# Reading an antibody interface, one replacement at a time

## The target and its site

The target is a bacterial protein described as a nucleotide modification associated domain-containing protein; the stretch used here may be only one domain of it.

Target sequence: MACRYFSYVIPRDYGFAPNPFGGKCTLATCKPNIRKVAKVGDWVFGTSSVAKGASARLVFAMKISEVTNFNDYYRNPDYQFKKPVMNGSLKKMYGDNIYHQISDETDELYWAQDDSHHSLPDGTQNPLNVKRDTETTDRVLISDLFYYFGSNGIKIPEALVGVVCKRGPGHREISQSCAQQLLKMIDNSADVGINGDPIMFTHTFQRYDGK

The binder is an antibody Fv, with a heavy chain (HC) and a light chain (LC). Residues are numbered sequentially along each chain as shown, so antibody numbering schemes do not apply.

Starting design: VH: EVQLVQSGAEVKKPGASVKVSCKASGYTFTVYDIYWVRQAPGQGLEWIGEITPANGKTNFNEKFKSRATLTVDTSTSTAYLELSSLRSEDTAVYYCARLDEESYWGQGTLVTVSS VL: DIQMTQSPSSLSASVGDRVTITCKASQNIYIELAWFQQKPGKAPKGLIYSADELESGVPSRFSGSGSGTDFTLTISSLQPEDFATYYCQQGEDNTLTFGQGTKVEIK

This is the structural model for those sequences.
């Protein structure tokens, strides 16, 4: 099967979804329809909001190298660095490795949530966010080959904007030809890895409360 | 200023076809998708489908897929909805829209299907 | 298909009242929800996108909240021009589904 290429608009870029830190770019929440179907070798592109007439910019591009699930991600020694460190820097506080299943004394499984961007203000589990994050899919996308721009997003050429950027709800699947043009532009303009900070790093740490 | 201006009201008999136009201005036509939504008298909003002007790719509500055709003419910045095999329940106001971080709607086109 | 259910189907309120309209999705749509206002004989007008972001030019008395399956539109102090029908709309699954509408009437 040929590789697939997905594109979507990122309304808020905290460095949480995607989380580009520590040599791996991960997508553990957000866009369940992409996370359900994307395979190793596929590419995901994130584009900026164009509110108030802003130019469309590329926030990140990643080639999927691994697909895992919340439990395996949580327990894998190689991904412990993706767990939040709530007295650390913003990049550590926005760690995305926050879910695993545990059993109670009746053998019923439930999702446990670590203190994170998705927890209540006092650091305890937020049942609404647990439900939102876990009920659709438990798949986690991981990339070894990525370009993360954040606030330093590169301008998408006008000739490509209409076919690359999914303005409005949902996501877009783009052609191999368009994707290769984007990838050539990226390769000519940027290094693999991190090329900028998350757009929201100009703010203090925030917890998501559905607002 | 972004505007979507639609063609005028139509009266059709059952079994006929109708073609509604939607002329866009005030923005680069090929950058944004065009959505088609209808509203039967006294009813809510119902999505028909969408078209990407840059490549002509379409996406339909399954209910309409066999009878609806969406096209664009990028030289005139105009989108078209054609609905065939009309029935009385197709009587509605038909809207074109841009639905993104700022939404814009055409003024609506009343299509009346009566014998 | 994702079903969108609004509550209430209608309400009566006075100028100055706080009005709350809810919208429930049949499955997780994250924040892929918009709110629209429609007055009789007019095209819909966008209010909110991405669950809680105001469209340009929309008065600050309008706000949206929620994610996942449960969403709320709030009008903090109802004005005479706010008597209309309100629709939520989702697009997470690349199909568009509207709620059935909530009519806000003057008491």
């Amino acid at each position: 099967m040929a590789c697939r290429y997905f594109s979507y608009v990122i309304p808020r870029d905290y460095g949480f979804a995607p989380n580009p830190f520590g040599g791996k770019c991960t997508l553990a929440t957000c866009k369940p329809n992409i996370r359900k179907v994307a395979k190793v070798g596929d590419w995901v592109f994130g584009t900026s909001s164009v509110a108030k007439g802003a130019s469309a910019r590329l926030v990140f591009a990643m080639k999927i190298s691994e697909v895992t699930n919340f439990n395996d991600y949580y327990r894998n020694p190689d991904y412990q660095f993706k767990k939040p460190v709530m007295n650390g820097s913003l990049k550590k506080m926005y760690g995305d490795n926050i879910y695993h299943q545990i059993s109670d004394e009746t053998d019923e499984l439930y999702w446990a949530q670590d203190d994170s961007h998705h927890s209540l203000p006092d650091g305890t589990q937020n049942p609404l966010n647990v439900k939102r994050d876990t009920e659709t899919t438990d798949r986690v996308l991981i990339s070894d080959l990525f370009y993360y721009f954040g606030s330093n997003g590169i301008k998408i050429p006008e000739a490509l904007v209409g076919v690359v950027c999914k303005r409005g709800p949902g996501h877009r699947e783009i052609s191999q030809s368009c994707a290769q043009q984007l990838l050539k532009m990226i390769d000519n303009s940027a290094d693999v890895g991190i090329n900028g900070d998350p757009i929201m790093f100009t703010h203090t740490f925030q917890r998501y409360d559905g607002k | 200023e972004v505007q979507l201006v639609q063609s005028g009201a139509e009266v059709k008999k059952p079994g006929a076809s109708v073609k509604v136009s939607c002329k866009a201005s005030g923005y680069t036509f090929t950058v944004y998708d065009i959505y088609w939504v209808r509203q039967a008298p006294g009813q809510g909003l119902e999505w028909i489908g969408e078209i990407t002007p840059a490549n002509g790719k379409t996406n339909f509500n399954e209910k309409f897929k066999s009878r609806a055709t969406l096209t664009v003419d990028t030289s005139t910045s105009t989108a078209y909805l054609e609905l065939s095999s009309l029935r009385s329940e197709d009587t509605a106001v038909y809207y074109c829209a841009r639905l993104d971080e700022e939404s814009y709607w055409g003024q609506g086109t009343l299509v009346t299907v009566s014998s | 298909d994702i079903q969108m259910t609004q509550s209430p189907s209608s309400l009566s309120a006075s100028v100055g009242d706080r009005v709350t309209i809810t919208c429930k999705a049949s499955q997780n749509i994250y924040i892929e929800l918009a709110w629209f206002q429609q007055k009789p004989g007019k095209a819909p007008k966008g209010l909110i996108y991405s669950a809680d972001e105001l469209e340009s030019g929309v008065p600050s008395r309008f706000s949206g909240s929620g994610s996942g399956t449960d969403f709320t539109l709030t009008i903090s102090s109802l004005q005479p021009e706010d008597f209309a029908t309100y629709y939520c709309q989702q697009g997470e699954d690349n199909t568009l589904t509207f709620g059935q509408g909530t009519k806000v009437e003057i008491k």

Everything reported here about structure and binding, contacts and outcomes alike, is calculated by a model; nothing has been measured in a laboratory.

The site is strongly basic. In the starting model, the heavy chain faces target residues Lys166, Arg167 and Arg172, with Val161, Gly162 and Val163 alongside. The light chain covers Arg12, Lys31 and Arg132, and reaches the loop from Gly168 to His171. This starting design is the first baseline; each candidate below is compared with the baseline of its moment.

## The first light-chain loop

What happens if LC I31F, in CDR1, is combined with HC L99I, in CDR3? In the baseline, LC Ile31 lies lightly against target Pro11, Arg12 and Tyr208, while HC Leu99 grazes Arg167, Gly168 and Pro169.

The pair is predicted to destabilize the complex, and the baseline stays. The model finds no dependable placement for either new side chain, so the contacts do not explain the result, and the two replacements cannot be judged separately.

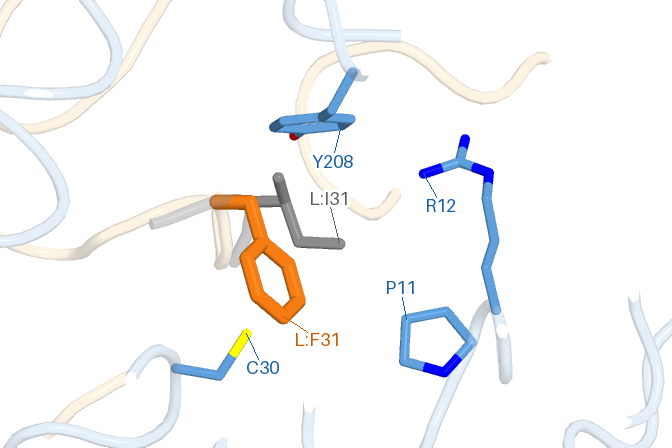
LC I31F beside target residues Pro11, Arg12, Cys30 and Tyr208, with the old side chain in gray, the new one in orange and the target in blue. Only one of the repeated predictions is pictured each time, with dashes for its possible hydrogen bonds; some don't hold up in repeat predictions, and the text doesn't count them.

What if the same light-chain position receives an acid instead, LC I31D? The isoleucine being replaced has only those slight contacts with Pro11, Arg12 and Tyr208.

Predicted affinity is higher, and this candidate becomes the baseline. Asp31 forms a salt bridge with target Arg12. The likely reason is charge: an acid suits a basic neighbor better than a greasy side chain does.

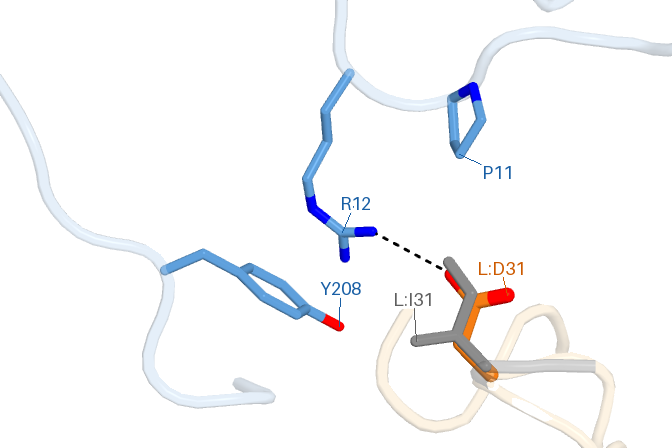
LC I31D, shown with target residues Pro11, Arg12 and Tyr208.

How much does one hydroxyl matter next door, in LC Y30F? In the baseline, Tyr30 hydrogen-bonds to the backbone of target Cys30 and Arg132 and to Asp133, and rests against Cys30, Pro32 and Arg132.

The replacement is computed to be strongly unfavorable, so the baseline is kept. Phe30 retains contact with Pro32 only, and the salt bridge between LC Asp52 and Arg12 also disappears. Phenylalanine has no hydroxyl with which to replace the lost hydrogen bonds, which probably accounts for part of the drop.

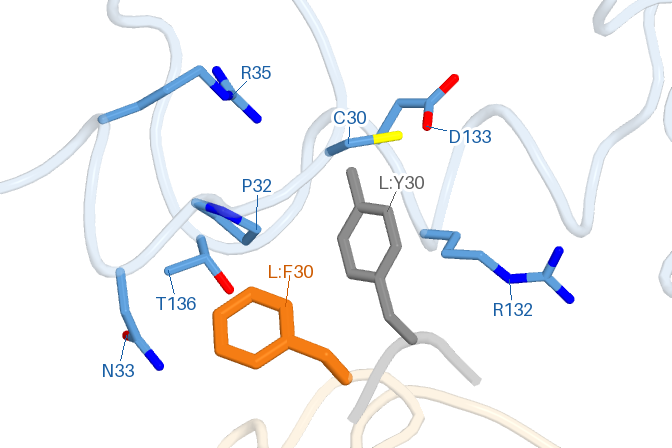
LC Y30F among target residues Cys30, Pro32, Arg35, Arg132 and Asp133.

Would a smaller, polar ring serve at this position, as in LC Y30H? The tyrosine at stake is the same one, with its hydrogen bonds around Cys30, Arg132 and Asp133.

This candidate is predicted to destabilize the complex by a large margin, and the baseline does not change. No reliable placement emerges for His30. One plausible factor is that histidine brings no negative charge to a neighborhood containing Lys31 and Arg132.

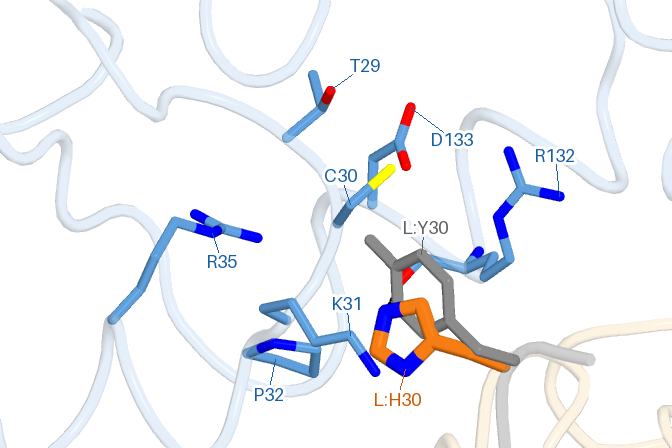
LC Y30H near target residues Cys30, Lys31, Pro32, Arg132 and Asp133.

Can an aromatic ring take over from the acid at position 31, in LC D31F? Asp31 now holds the salt bridge with target Arg12.

Predicted affinity is much lower, and the baseline stands. The model does not settle on a pose for Phe31. Phenylalanine is uncharged and cannot form the salt bridge, a likely contributor to the loss.

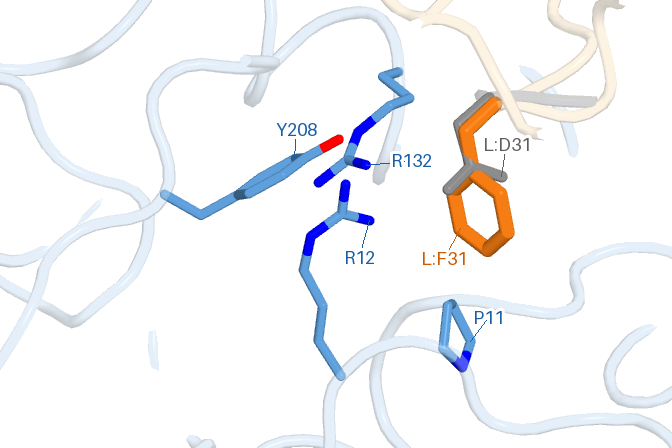
LC D31F laid onto the earlier design's pose, with target residues Pro11, Arg12, Arg132 and Tyr208.

## From the third light-chain loop to the second heavy-chain loop

What does a ring do at the rim of the site, in LC N94H? Asn94 sits in CDR3, where its side chain hydrogen-bonds to the backbone of target His171.

The replacement is computed to be unfavorable, and the baseline carries on. His94 lies against His171 but loses that hydrogen bond, and LC Tyr30 loses its own bond to the backbone of Cys30. The bulkier ring may fit this spot less well than asparagine.

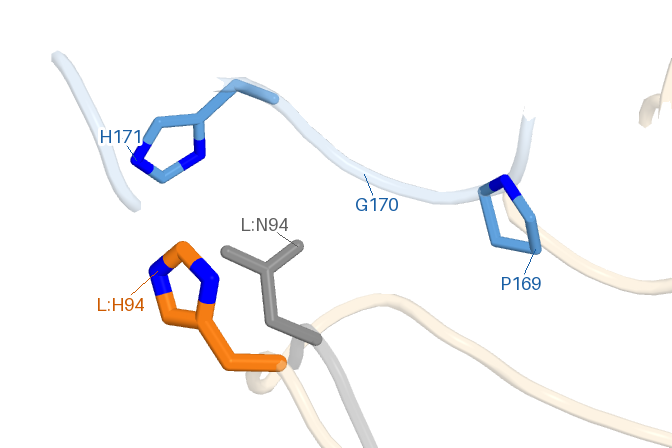
LC N94H facing target residues Pro169, Gly170 and His171.

What if a side chain is removed altogether, as in HC T52G? Thr52, in CDR2, hydrogen-bonds to target Arg172.

This is predicted to destabilize the complex severely, so the baseline remains. No trustworthy pose is found for the glycine variant. Glycine has no side chain to fill the space and makes the loop more flexible, either of which could hurt.

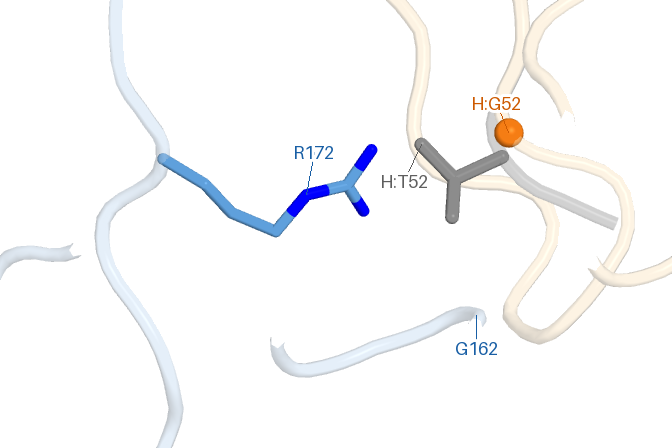
HC T52G, drawn with target residues Gly162 and Arg172.

## Charge in the first light-chain loop

Does the sign of the charge matter at LC E32R? Glu32 forms a salt bridge with target Lys31, hydrogen-bonds to the backbone of Gly170 and touches Pro169.

Predicted affinity falls sharply, and the baseline is retained. Arg32 has no dependable position in the model. The probable cause is repulsion, since a positive side chain now faces Lys31.

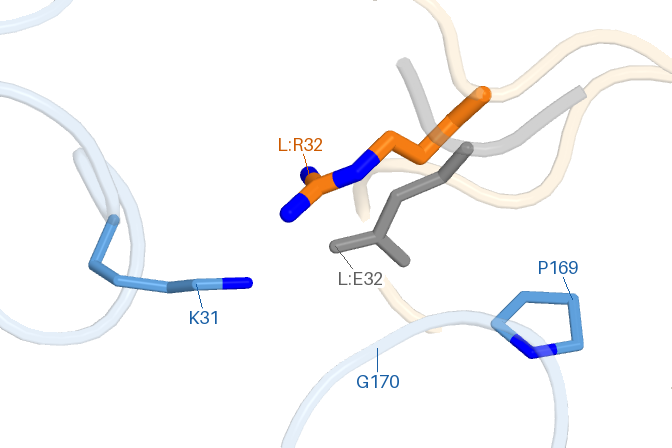
LC E32R with target residues Lys31, Pro169 and Gly170.

Position 30 has been tried with two rings; what about a short acid, LC Y30D? Tyr30 still contributes its hydrogen bonds near Cys30, Arg132 and Asp133, along with its contacts against Cys30, Pro32 and Arg132.

Here the complex is predicted to be stabilized by a wide margin, and the candidate becomes the baseline. Asp30 forms a salt bridge with target Arg132 and hydrogen-bonds to the backbone of Lys31, while LC Asp31 gains a salt bridge with Arg132 too. Negative charge beside these basic residues is the likely advantage, one that neither phenylalanine nor histidine offers.

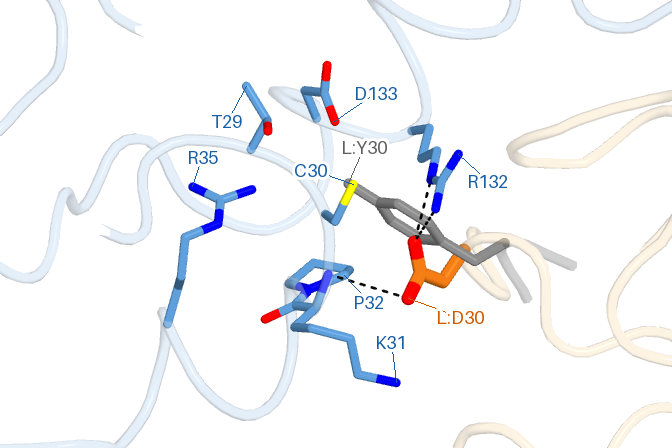
LC Y30D surrounded by target residues Cys30, Lys31, Pro32, Arg132 and Asp133.

## Heavy-chain CDR1 and its surroundings

Could a large aromatic side chain cover the basic patch, in HC D33W? Asp33, in CDR1, forms salt bridges with target Lys166 and Arg172.

The swap is computed to be unfavorable, leaving the baseline in place. Trp33 does spread over Lys166, Arg167 and Arg172, but the salt bridges vanish, as does the one between HC Glu50 and Lys166. Added surface contact apparently does not repay the lost charge pairing.

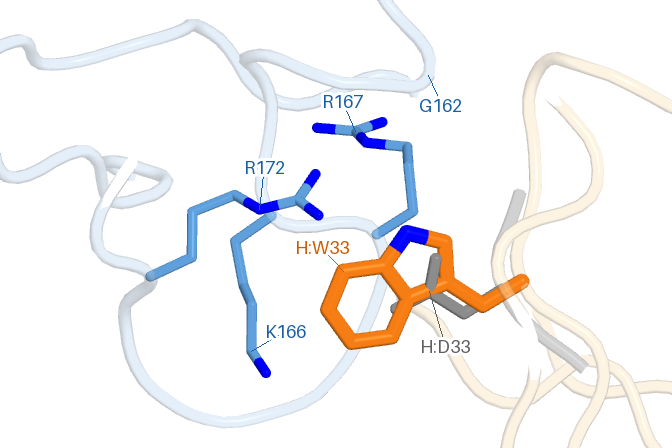
HC D33W against target residues Gly162, Lys166, Arg167 and Arg172.

What do two simultaneous replacements do, HC A54L in CDR2 and LC N28E in CDR1? Ala54 rests against target Gly162. Asn28 hydrogen-bonds to the backbone of Arg132 and to Thr136.

Together they are predicted to destabilize the complex strongly, and the baseline persists. Leu54 adds contact with Val163; Glu28 keeps Thr136 but loses the bond to the Arg132 backbone, and LC Asp31 loses its salt bridge with Arg132. Glu28 also sits against target Glu135, where like charges may repel, though the pair leaves the blame undivided.

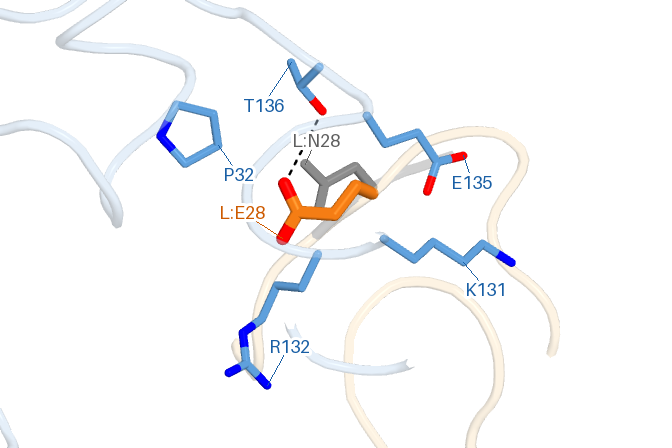
LC N28E near target residues Pro32, Lys131, Arg132, Glu135 and Thr136.

What if two heavy-chain side chains are trimmed at once, HC Y32S in CDR1 and HC E102D in CDR3? Tyr32 hydrogen-bonds to target Arg167 and lies against it, while Glu102 hydrogen-bonds to the backbone of Lys52.

Predicted affinity is higher, and this pair defines the new baseline. Ser32 hardly meets Arg167, yet HC Asp100 now forms a salt bridge with that arginine; Asp102 keeps the bond to Lys52. Perhaps the smaller serine makes room for Asp100, but this comparison alone cannot divide the credit.

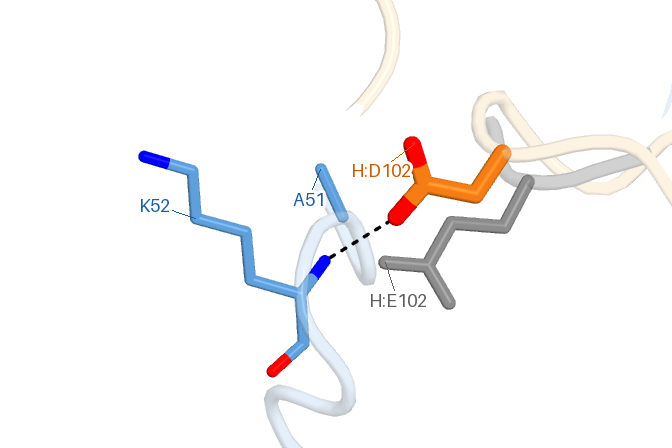
HC E102D beside target residues Ala51 and Lys52.

## The third heavy-chain loop and its neighbors

Is the shorter acid at 102 important by itself, or does HC D102E serve equally well? Asp102 hydrogen-bonds to the backbone of target Lys52.

The outcome is computed to be essentially unchanged, so the baseline is not replaced. Glu102 rests against Ala51 instead of making that bond. Both acids appear acceptable, which hints that the preceding gain owes more to Ser32 than to Asp102.

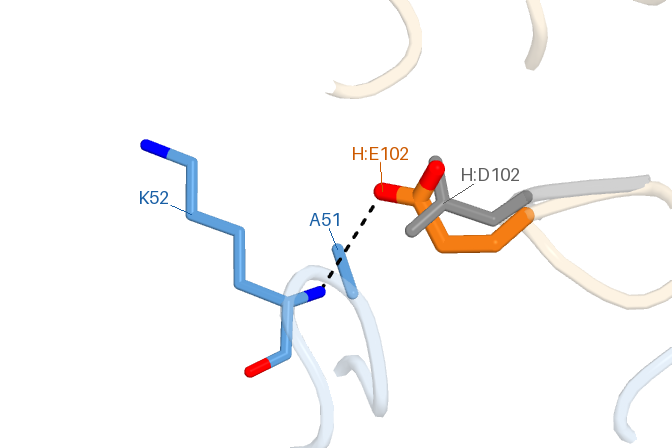
HC D102E with target residues Ala51 and Lys52.

Can the heavy chain accept two phenylalanines, HC Y35F in CDR1 and HC L99F in CDR3? Tyr35 hydrogen-bonds to target Lys166, and Leu99 skims Arg167, Gly168 and Pro169.

Predicted affinity is about level, and the baseline holds. Phe35 has lost its hydrogen bond and only brushes Lys166; Phe99 stays near Arg167 and Gly168. Either both changes are tolerated or one offsets the other, and the contacts cannot say which.

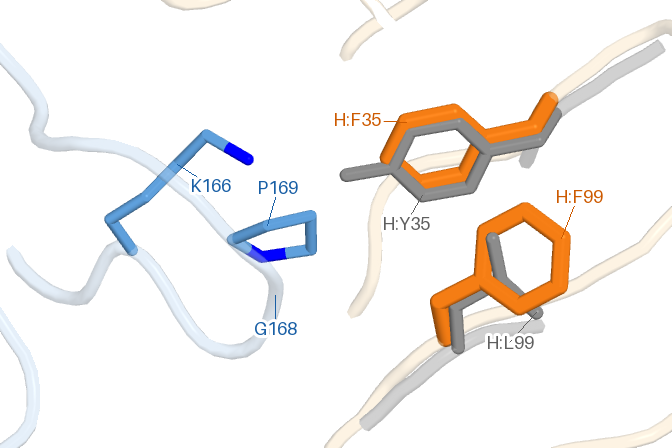
HC Y35F and HC L99F near target residues Lys166, Gly168 and Pro169.

## Returning to heavy CDR2 and light CDR3

Does position 52 need a polar group, or will HC T52V do? In the current baseline, Thr52 makes only light contact with target Gly162 and Arg172.

The complex is predicted to be neither stabilized nor destabilized appreciably, and the baseline is unaltered. Val52 keeps the same light contacts. Since valine is close to threonine in size but lacks its hydroxyl, side-chain bulk probably matters more here than hydrogen bonding.

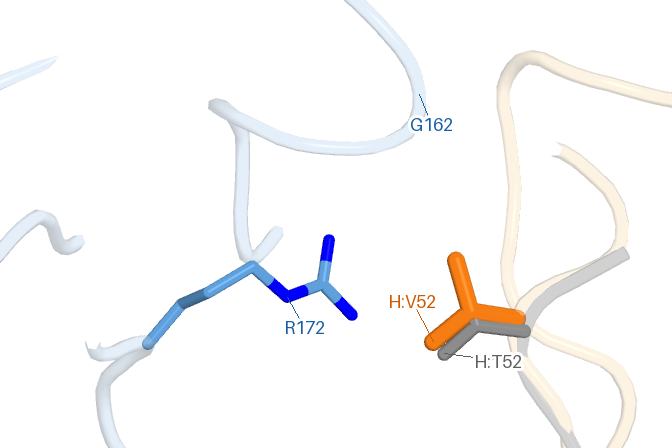
HC T52V shown with target residues Gly162 and Arg172.

And what does an acid do at the rim, in LC N94D? Asn94 still hydrogen-bonds to the backbone of target His171.

The replacement is computed to be neutral, and the baseline remains as it is. Asp94 has no steady contact with the target, so the lost bond seems to cost little. Aspartate is close to asparagine in size, which may be why it is tolerated better than histidine.

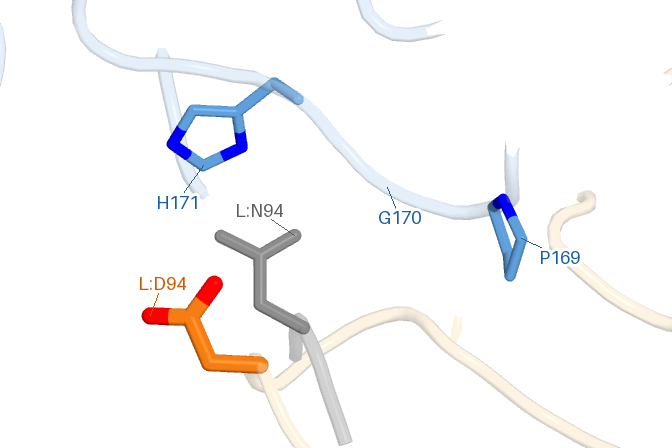
LC N94D near target residues Pro169, Gly170 and His171.

## The design that results

The best candidate overall combines LC I31D, LC Y30D, HC Y32S and HC E102D. Its predicted affinity is far higher than that of the starting design, and its interface is modelled with confidence.

Final design: VH: EVQLVQSGAEVKKPGASVKVSCKASGYTFTVSDIYWVRQAPGQGLEWIGEITPANGKTNFNEKFKSRATLTVDTSTSTAYLELSSLRSEDTAVYYCARLDEDSYWGQGTLVTVSS VL: DIQMTQSPSSLSASVGDRVTITCKASQNIDDELAWFQQKPGKAPKGLIYSADELESGVPSRFSGSGSGTDFTLTISSLQPEDFATYYCQQGEDNTLTFGQGTKVEIK

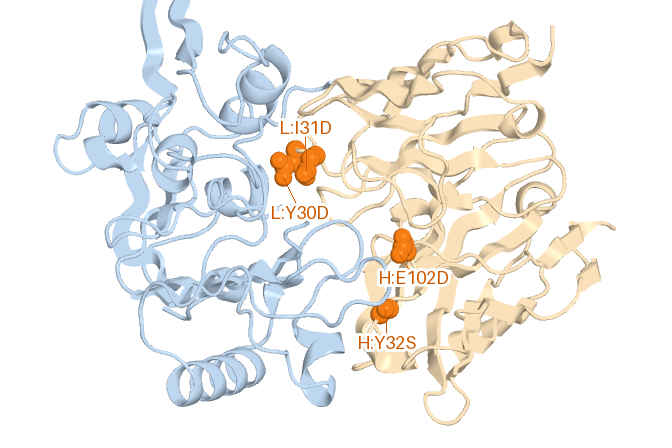
The whole final complex, with the target in pale blue, the binder in pale orange and the side chains that differ from the start as orange spheres.

## What this target wants from a binder

The predictions favor acids placed against a basic surface. In the light chain, aspartate at 30 and 31 answers target Arg12, Lys31 and Arg132, and glutamate at 32 pairs with Lys31. Phenylalanine or histidine at 30, phenylalanine at 31 and arginine at 32 are all best avoided.

In the heavy chain, aspartate at 33 is preferred to tryptophan because it pairs with Lys166 and Arg172. Serine at 32 looks helpful beside Arg167, though it was tried only together with a change at 102, where either acid is acceptable. Position 52 accepts threonine or valine but not glycine. Phenylalanine at 35 and 99 is tolerated as a pair, with neither tested alone.

At the light-chain rim, asparagine or aspartate suits position 94 better than histidine. Leucine at HC 54 with glutamate at LC 28 is a combination to avoid, although the culprit is unknown.

The broader lesson is to match charge first, and to distrust extra bulk or surface contact that costs a salt bridge.